The starting design is a nanobody of 123 residues that sits against its target, a Cys-tRNA(Pro)/Cys-tRNA(Cys) deacylase from Acidobacteriota, using all three of its binding loops (CDRs). Every structure and binding outcome described here is predicted by computation, not measured.

Target sequence: MTAGVTTNATRALEGRKVAYAIAEFAAVDFTAEEAADKLGVPQADVFKTLVARGDRTGPIVAVVPTGTRLSTKKLARASGNRTVSLLAVEEMERLTGYVKGGCSPFGMRKPLPLFAHESVRGKPRMLCSAGRRGVQLVLSGDDFVAASGATVADVVEE

Starting design: QVQLQESGGGLVQAGGSLRLSCTASGRTLLINYIGWFRQAPGKDREFVAAISWSRGSTDNAGSVKGRFTISRDNAKNTVYLQMNSLKPEDTAVYYCAALPLGRTRGPSGYEYWGQGTQVTVSS

The two are predicted to dock like this:
């Protein structure tokens, strides 16, 4: 357990007794690509947290690998919406309680439906934001799904 | 946060073989690489071999190329160093070390170290 790093995301994981670790890096541009580069891991192992709005179900969360693009069409299908669009940064920040570059799929202000791209399955190690710029959660893909309650689906553009 | 335990050292005659083991525990999610280093009396510690924790790619020092093989058993959190065709010059204390996520790749980035295991190669 890394001393001194406590966020809404780490509190959420501690409450669920999930095995995880914290990795830190000196953040400059606040991108998932920076995290992958500075931590020395493949981009496919670092997952971005994106917040979108469905026309029928309202706000939803998508978790996708760095180096990929969210498919709003596939997300719409997976979430039971006709259309889905990404939230503007300001709206995402208000809704989640996080800032751009530090949005965690855990510990959001209110629980939202969460969809994780299917590559999380069986992944021995993945990274996602701990809810603070320069701080990543490290855990297995299966523990991520169990802890987050994510619906696993194909949600990225080819 | 990471603990490393070496085993398998001992006395062996020149031309013989030995297999060292390094078992990792604690926050093993933080490990990027496991490496073996050695230090002979009166000499600087030197790199021997390393393996990527997640991908299994390996790197060997030129002095042991073709004689030593590094491997990993992910299920046991254990890294092995198979040492063949041993020479008296291979006599040293062998250390297992871990390079965590976010450290510069290279000897100075290894943060966690085992206690070492003695390998003695007699003529």
């Amino acid at each position: 357990m890394t001393a001194g790093v406590t966020t809404n995301a780490t509190r959420a994981l501690e409450g669920r007794k999930v095995a995880y670790a914290i990795a830190e890096f000196a953040a400059v541009d606040f991108t998932a690509e920076e995290a992958a580069d500075k931590l020395g891991v493949p981009q496919a192992d670092v997952f971005k947290t994106l917040v979108a709005r469905g026309d029928r179900t309202g706000p939803i969360v998508a978790v996708v690998p760095t180096g990929t693009r969210l498919s709003t069409k596939k997300l719409a299908r997976a979430s039971g919406n006709r259309t889905v669009s990404l939230l503007a940064v300001e709206e995402m920040e208000r809704l989640t309680g996080y800032v751009k570059g530090g949005c965690s799929p855990f510990g959001m202000r209110k629980p939202l439906p969460l969809f994780a791209h299917e590559s999380v399955r069986g992944k021995p190690r993945m990274l996602c934001s701990a809810g603070r710029r320069g701080v990543q959660l490290v855990l297995s893909g299966d523990d991520f799904v169990a802890a987050s309650g994510a619906t696993v689906a194909d949600v990225v553009e080819e | 946060q990471v603990q490393l335990q070496e085993s398998g050292g001992g006395l062996v005659q020149a031309g013989g073989s030995l297999r060292l083991s390094c078992t990792a525990s604690g926050r093993t999610l933080l490990i990027n690489y496991i490496g073996w280093f050695r230090q002979a009396p009166g000499k600087d510690r030197e790199f021997v071999a390393a393996i990527s924790w997640s991908r299994g790619s390996t790197d060997n020092a030129g002095s042991v190329k073709g004689r030593f093989t590094i491997s990993r058993d992910n299920a046991k959190n254990t890294v092995y160093l198979q040492m063949n065709s041993l020479k008296p010059e291979d006599t040293a204390v062998y250390y297992c070390a871990a390079l965590p996520l976010g450290r510069t790749r290279g000897p100075s980035g290894y943060e966690y170290w085992g206690q070492g295991t003695q390998v003695t190669v007699s003529s």

Residues are numbered sequentially along each chain, without an antibody scheme. In the binder's CDR1, Arg27 lies against target Met1 and hydrogen-bonds to the backbone of target Tyr20. Leu29 nestles among target Tyr20, Val138 and Leu139, while Leu30 rests on target Ala21. The backbones of Leu29 and Ile31 hydrogen-bond to target Arg125, and Asn32 bonds to the backbone of target Gly40. In CDR2, Arg55 leans on target Pro42. In CDR3, Leu101 meets target Val138, and Gly102 shares a backbone hydrogen bond with target Leu39.

Each candidate carries mutations in the binder and is compared with the template, the best design so far.

What happens when p.Leu29Phe in CDR1 is combined with p.Thr104Ser in CDR3?

Result: The candidate ranks far lower, and no reliable pose emerges. Leu29 occupies a hydrophobic patch on the target, where a rigid phenyl ring may fit badly. Binder Thr104 has no consistent target contact, which makes position 29 the likelier cause.

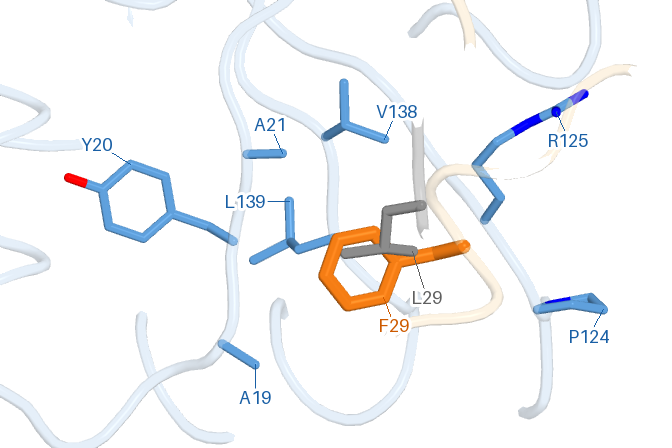
Mutation p.Leu29Phe beside target Tyr20, Val138 and Leu139, with the old side chain gray, the new one orange and target residues blue. The close-ups each come from a single predicted structure, whose polar contacts are dashed; some don't hold up in repeat predictions, and the text doesn't count them.

How does p.Leu29Phe fare alongside p.Ser54Glu in CDR2?

Result: The predicted effect is strongly negative, leaving the binder's placement uncertain. Binder Ser54 only grazes target Arg125. Glutamate could in principle pair with that arginine, but any such attraction seems insufficient when the leucine is also replaced.

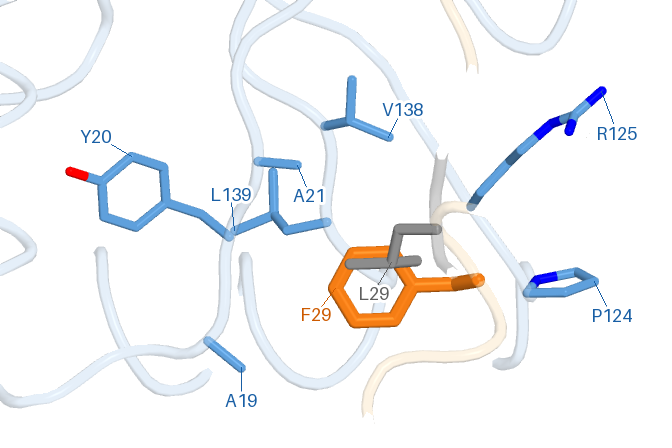
Mutation p.Leu29Phe with target Tyr20, Ala21, Arg125 and Val138.

What do p.Arg27Tyr and p.Asn32Ile, both in CDR1, do together?

Result: They make a much poorer predicted binder with no dependable pose. Both original residues hydrogen-bond to the target backbone. Isoleucine's side chain cannot do so, and tyrosine lacks arginine's charge and flexibility, so lost polar contacts are a plausible explanation.

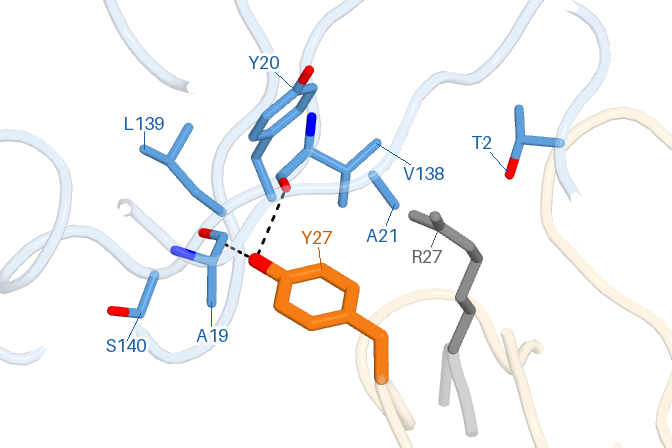
Mutation p.Arg27Tyr near target Thr2, Ala19 and Tyr20.

What if CDR1 receives p.Arg27Ser and p.Leu30Phe?

Result: This candidate is predicted to bind far more weakly and cannot be placed with confidence. Serine is probably too short to reach target Met1 as arginine does, and phenylalanine may crowd the spot where leucine meets target Ala21. Either could be responsible.

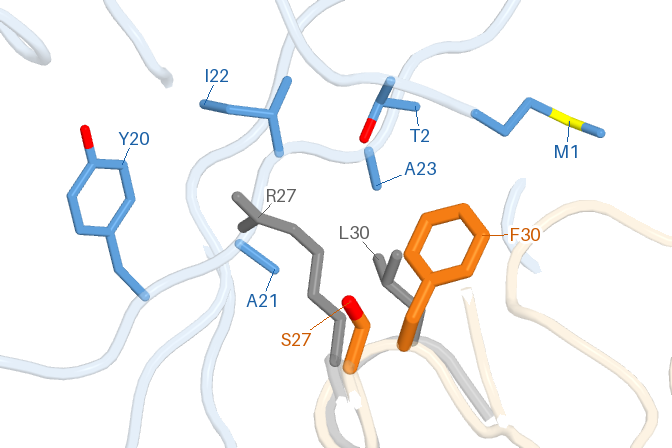
Mutations p.Leu30Phe and p.Arg27Ser with target Met1, Tyr20 and Ala21.

Where does a candidate with p.Arg55Glu in CDR2 and p.Gly102Val in CDR3 rank?

Result: It ranks far lower, without a trustworthy pose. Glutamate reverses the charge beside target Pro42 and may repel nearby target Asp45. Valine adds a branched side chain where the binder's backbone bonds to target Leu39, possibly obstructing that close approach.

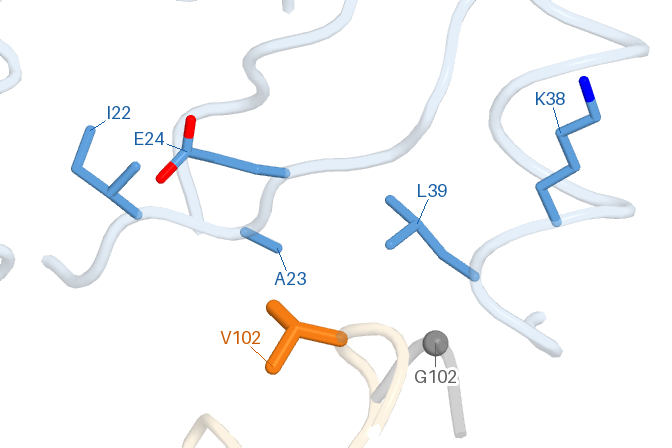
Mutation p.Gly102Val, laid onto the template's pose, near target Ala23, Lys38 and Leu39.

How does CDR2 respond to p.Ser54Arg with p.Arg55Tyr?

Result: Predicted binding is much weaker, and the arrangement of the complex is unresolved. The new arginine would put positive charge near target Arg125, while tyrosine sets a large ring where a flexible chain lies on target Pro42. Repulsion and crowding are both possible.

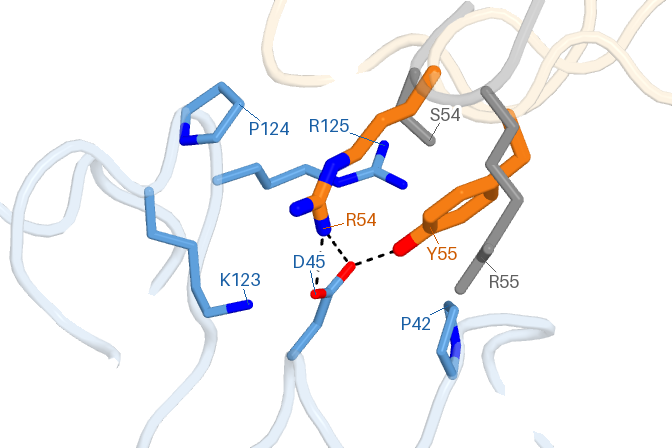
Mutations p.Ser54Arg and p.Arg55Tyr with target Pro42, Asp45 and Arg125.

What follows from adding aromatic rings to CDR1 and CDR3 through p.Arg27Phe and p.Gly102Tyr?

Result: The predicted effect is large and negative, with no convincing placement. Phenylalanine offers no side-chain hydrogen bond to target Tyr20, and tyrosine may be too bulky for glycine's position against target Leu39.

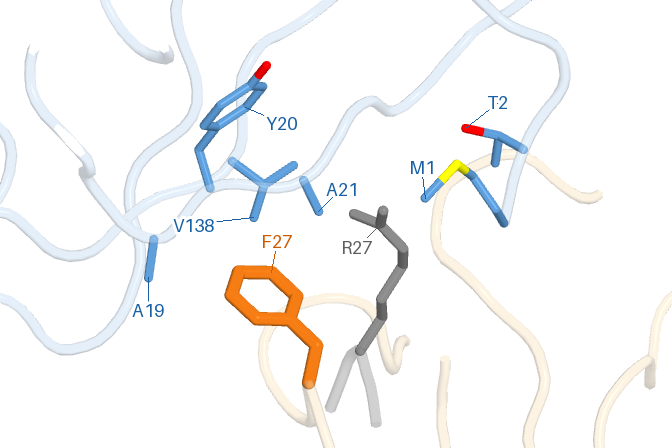
Mutation p.Arg27Phe near target Met1, Thr2 and Tyr20.

How does p.Ile31Leu in CDR1, paired with p.Gly102Met in CDR3, compare with the template?

Result: It is a far poorer predicted binder whose pose remains in doubt. Binder Ile31 bonds to target Arg125 through its backbone, which leucine could also do. Glycine to methionine is the more drastic change, although altered branching at position 31 could also reshape CDR1.

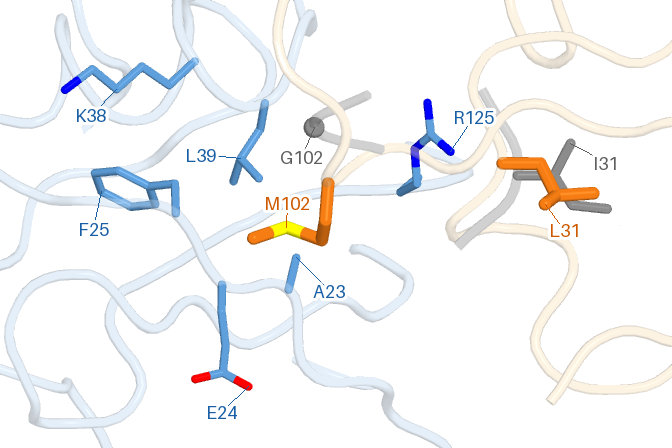
Mutations p.Gly102Met and p.Ile31Leu, laid onto the template's pose, with target Lys38, Leu39 and Arg125.

What about the neighboring CDR3 mutations p.Leu101Phe and p.Gly102Arg?

Result: The pair ranks much lower and yields no reliable complex. Both residues grow where the loop meets target Val138 and Leu39, and arginine also brings positive charge toward target Lys38. The loop may no longer be able to settle there.

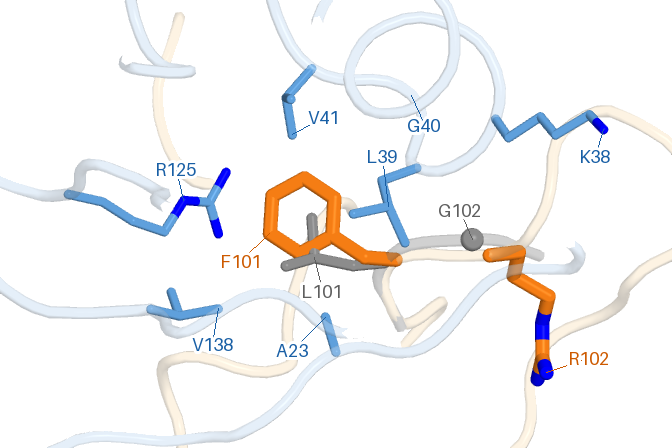
Mutations p.Leu101Phe and p.Gly102Arg, laid onto the template's pose, with target Lys38, Leu39 and Val138.

What is the effect of p.Leu29Phe together with p.Leu99Ser in CDR3?

Result: Binding is predicted to be far weaker, and the pose is uncertain. Binder Leu99 makes no lasting target contact, though it might support its own loop. Phe29 has now accompanied three different mutations with the same outcome, which points to the ring without isolating it.

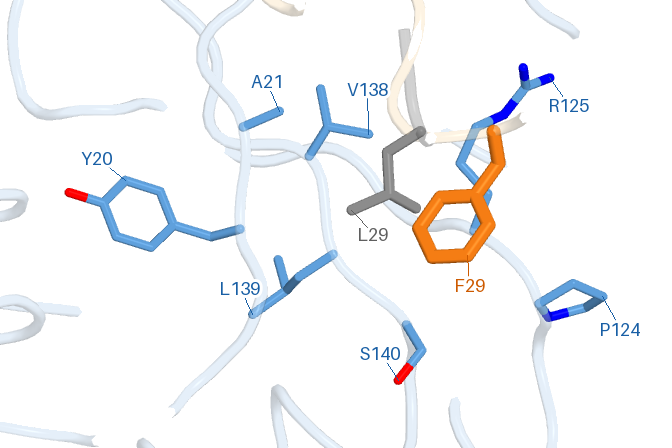
Mutation p.Leu29Phe among target Tyr20, Pro124, Val138 and Leu139.

How does CDR1 take p.Arg27Ser with p.Leu29Tyr?

Result: The candidate ranks far below the template and has no dependable placement. Serine removes the long chain that lies on target Met1. Tyrosine, like phenylalanine, may be the wrong shape for the patch formed by target Tyr20, Val138 and Leu139.

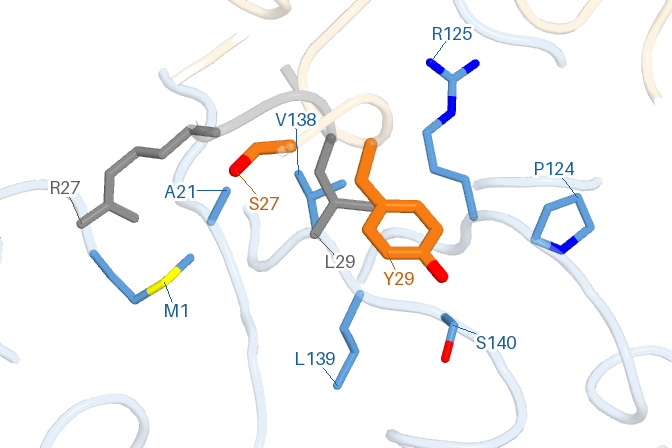
Mutations p.Leu29Tyr and p.Arg27Ser with target Met1, Val138 and Leu139.

What happens when CDR2 carries p.Ser54Ala and p.Arg55His?

Result: The predicted effect is positive, and this candidate becomes the template. Where serine only brushes target Arg125, Ala54 packs against it. His55 keeps the contact with target Pro42 and adds packing and a hydrogen bond with target Asp45. Elsewhere, binder Leu29 loses its backbone hydrogen bond to target Arg125.

A methyl group plausibly suits the hydrocarbon stretch of arginine, and histidine's compact ring can pack and hydrogen-bond at once. Because the mutations arrive together, neither can take sole credit.

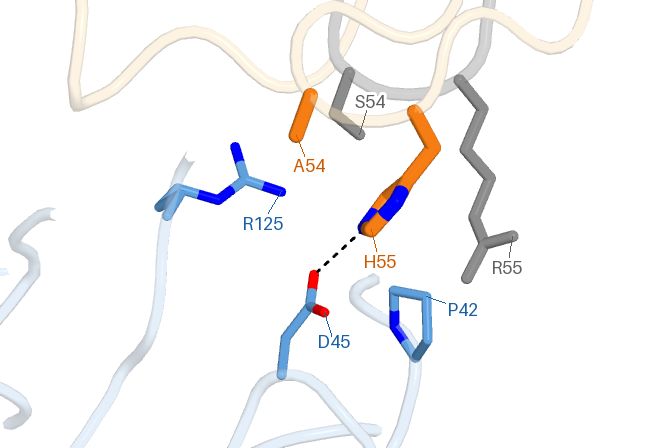
Mutations p.Arg55His and p.Ser54Ala with target Pro42, Asp45 and Arg125.

On this template, what do p.Leu29Asp and p.Ile31Val do in CDR1?

Result: They give a much poorer predicted binder that cannot be positioned reliably. The template's Leu29 lies against target Tyr20, Ala21 and Leu139, and burying a charged aspartate there would probably be costly. Trimming isoleucine to valine looks milder but may contribute.

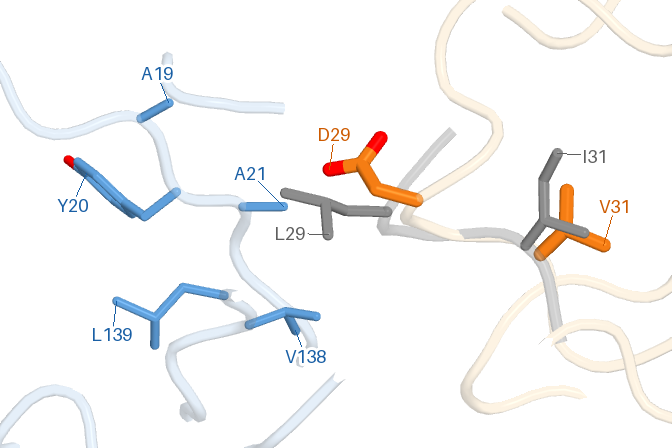
Mutations p.Leu29Asp and p.Ile31Val with target Tyr20, Ala21 and Leu139.

How does p.His55Asn in CDR2 combine with p.Gly102Met in CDR3?

Result: The combination ranks far lower, with no clear pose. Asparagine can hydrogen-bond, but it may not reproduce histidine's fit against target Pro42 and Asp45. Methionine could again disturb the backbone bond to target Leu39.

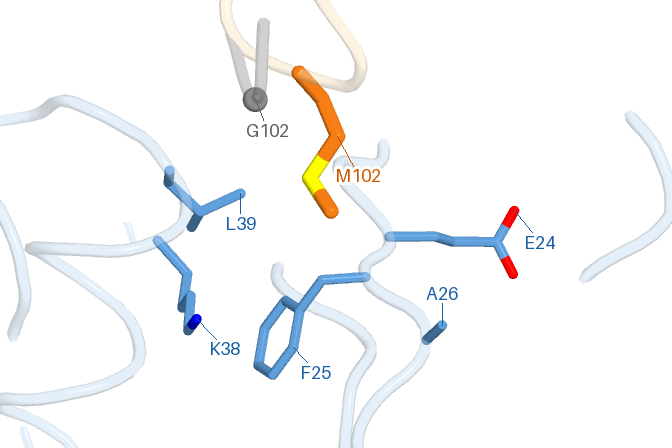
Mutation p.Gly102Met near target Phe25, Lys38 and Leu39.

What comes of p.Thr104Asp and p.Glu111Gln, both in CDR3?

Result: The candidate is predicted to bind more tightly, and both mutations join Ala54 and His55 in the template. Neither position touches the target consistently before or after, so the contacts do not explain the gain. Chemically, the pair moves a negative charge along the loop while leaving the net charge unchanged.

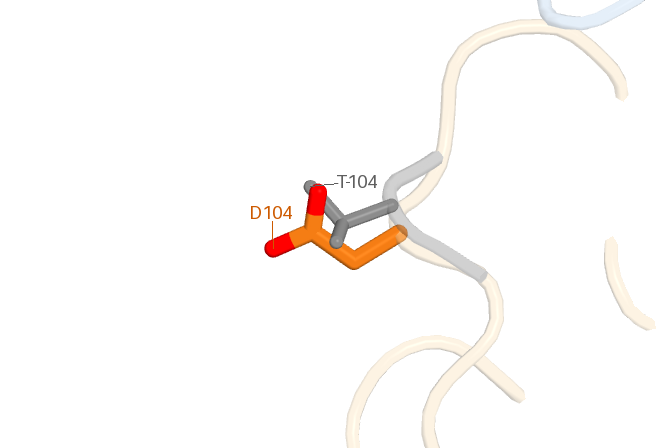
Mutation p.Thr104Asp, with no target residue close enough to be drawn.

What if p.Leu30Gly removes a side chain from CDR1 while p.Leu101Phe enlarges one in CDR3?

Result: The predicted effect is strongly negative. Leucine's packing on target Ala21 gives way to glancing contacts between Gly30 and target Ala21 and Arg125. Phe101 keeps target Val138 and also reaches target Ala23, Leu39, Val41 and Arg125. Binder Asn32 gains a hydrogen bond to the backbone of target Leu39, and binder Trp53 settles on target Arg125, but binder Gly102 loses its backbone bond.

More contacts need not mean a higher rank. The lost packing and backbone bond, or a floppier CDR1, may outweigh the additions.

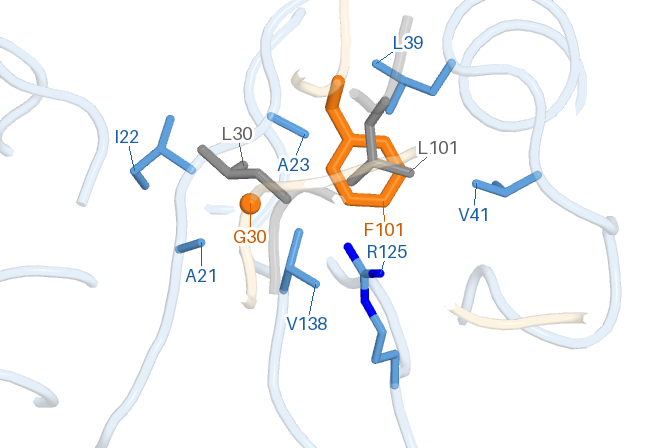
Mutations p.Leu101Phe and p.Leu30Gly with target Ala21, Ala23, Leu39, Val41, Arg125 and Val138.

Where do the small CDR3 changes p.Leu101Val and p.Gly102Ser leave the design?

Result: It ranks much lower than the template. Val101 rests on target Ala23, Leu39 and Val41 instead of Val138, and binder Leu29 loses touch with target Val138 too. Ser102 only skims target Leu39, without glycine's backbone bond. Even modest changes appear to shift how this loop sits.

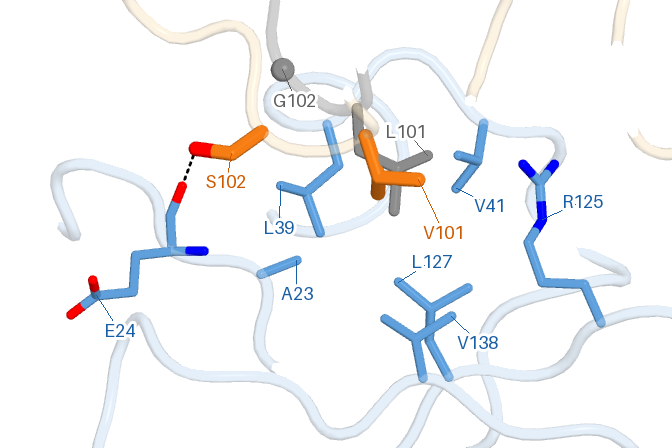
Mutations p.Leu101Val and p.Gly102Ser with target Ala23, Leu39, Val41 and Val138.

What is the effect of p.Leu30Met in CDR1 with p.His55Arg, which restores the original arginine in CDR2?

Result: This candidate is predicted to bind far more weakly. Unlike leucine on target Ala21, Met30 finds no stable contact. Arg55 stays on target Pro42 and forms a salt bridge with target Asp45, replacing histidine's packing and hydrogen bond there. The loss could come from either position, and a salt bridge does not guarantee a better prediction.

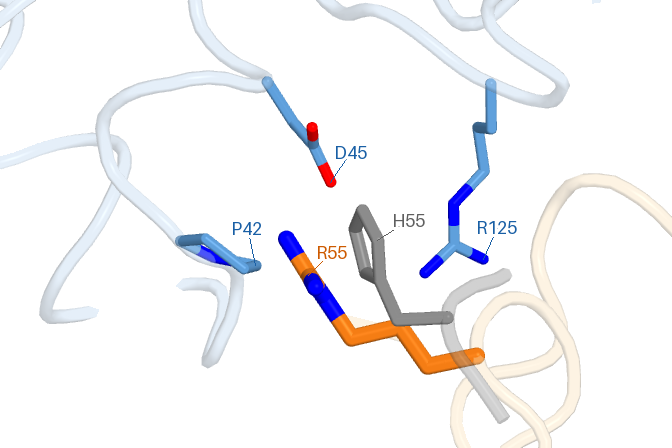
Mutation p.His55Arg with target Pro42, Asp45 and Arg125.

The best design overall carries p.Ser54Ala, p.Arg55His, p.Thr104Asp and p.Glu111Gln. It ranks far higher than the starting design, and its interface is predicted with moderate confidence.

Final design: QVQLQESGGGLVQAGGSLRLSCTASGRTLLINYIGWFRQAPGKDREFVAAISWAHGSTDNAGSVKGRFTISRDNAKNTVYLQMNSLKPEDTAVYYCAALPLGRDRGPSGYQYWGQGTQVTVSS

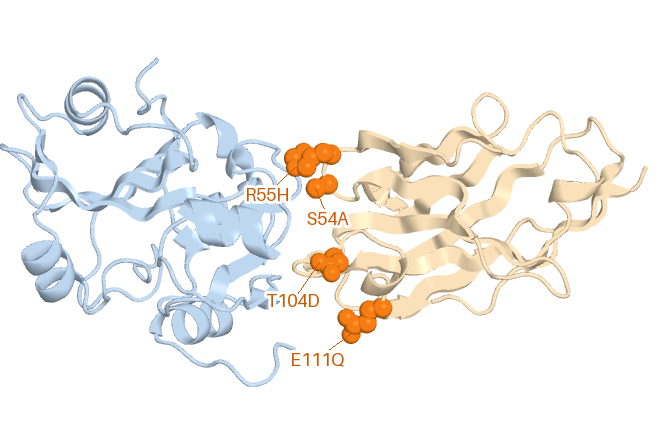
The whole final complex, with the target pale blue, the binder pale orange and the side chains that differ from the start shown as orange spheres.

Against this target, the predictions favor a binder built around three leucines: Leu29 on target Tyr20, Ala21, Val138 and Leu139, Leu30 on target Ala21, and Leu101 on target Val138. Around them, they favor the long Arg27 against target Met1, the polar Asn32 bonding to target Arg125 and the backbone of target Gly40, and Gly102 for the backbone bond with target Leu39. In CDR2, the preferred pair is a small Ala54 against target Arg125 and His55 against target Pro42 and Asp45. Binder Asp104 and Gln111 are favored together, without a steady contact.

The predictions argue against an aromatic or acidic residue at binder position 29, any side chain at 102, and replacing Arg27, Leu30 or Leu101. Since every mutation comes in a pair, these cautions are inferences, strongest at positions 29 and 102, where many different combinations rank far lower.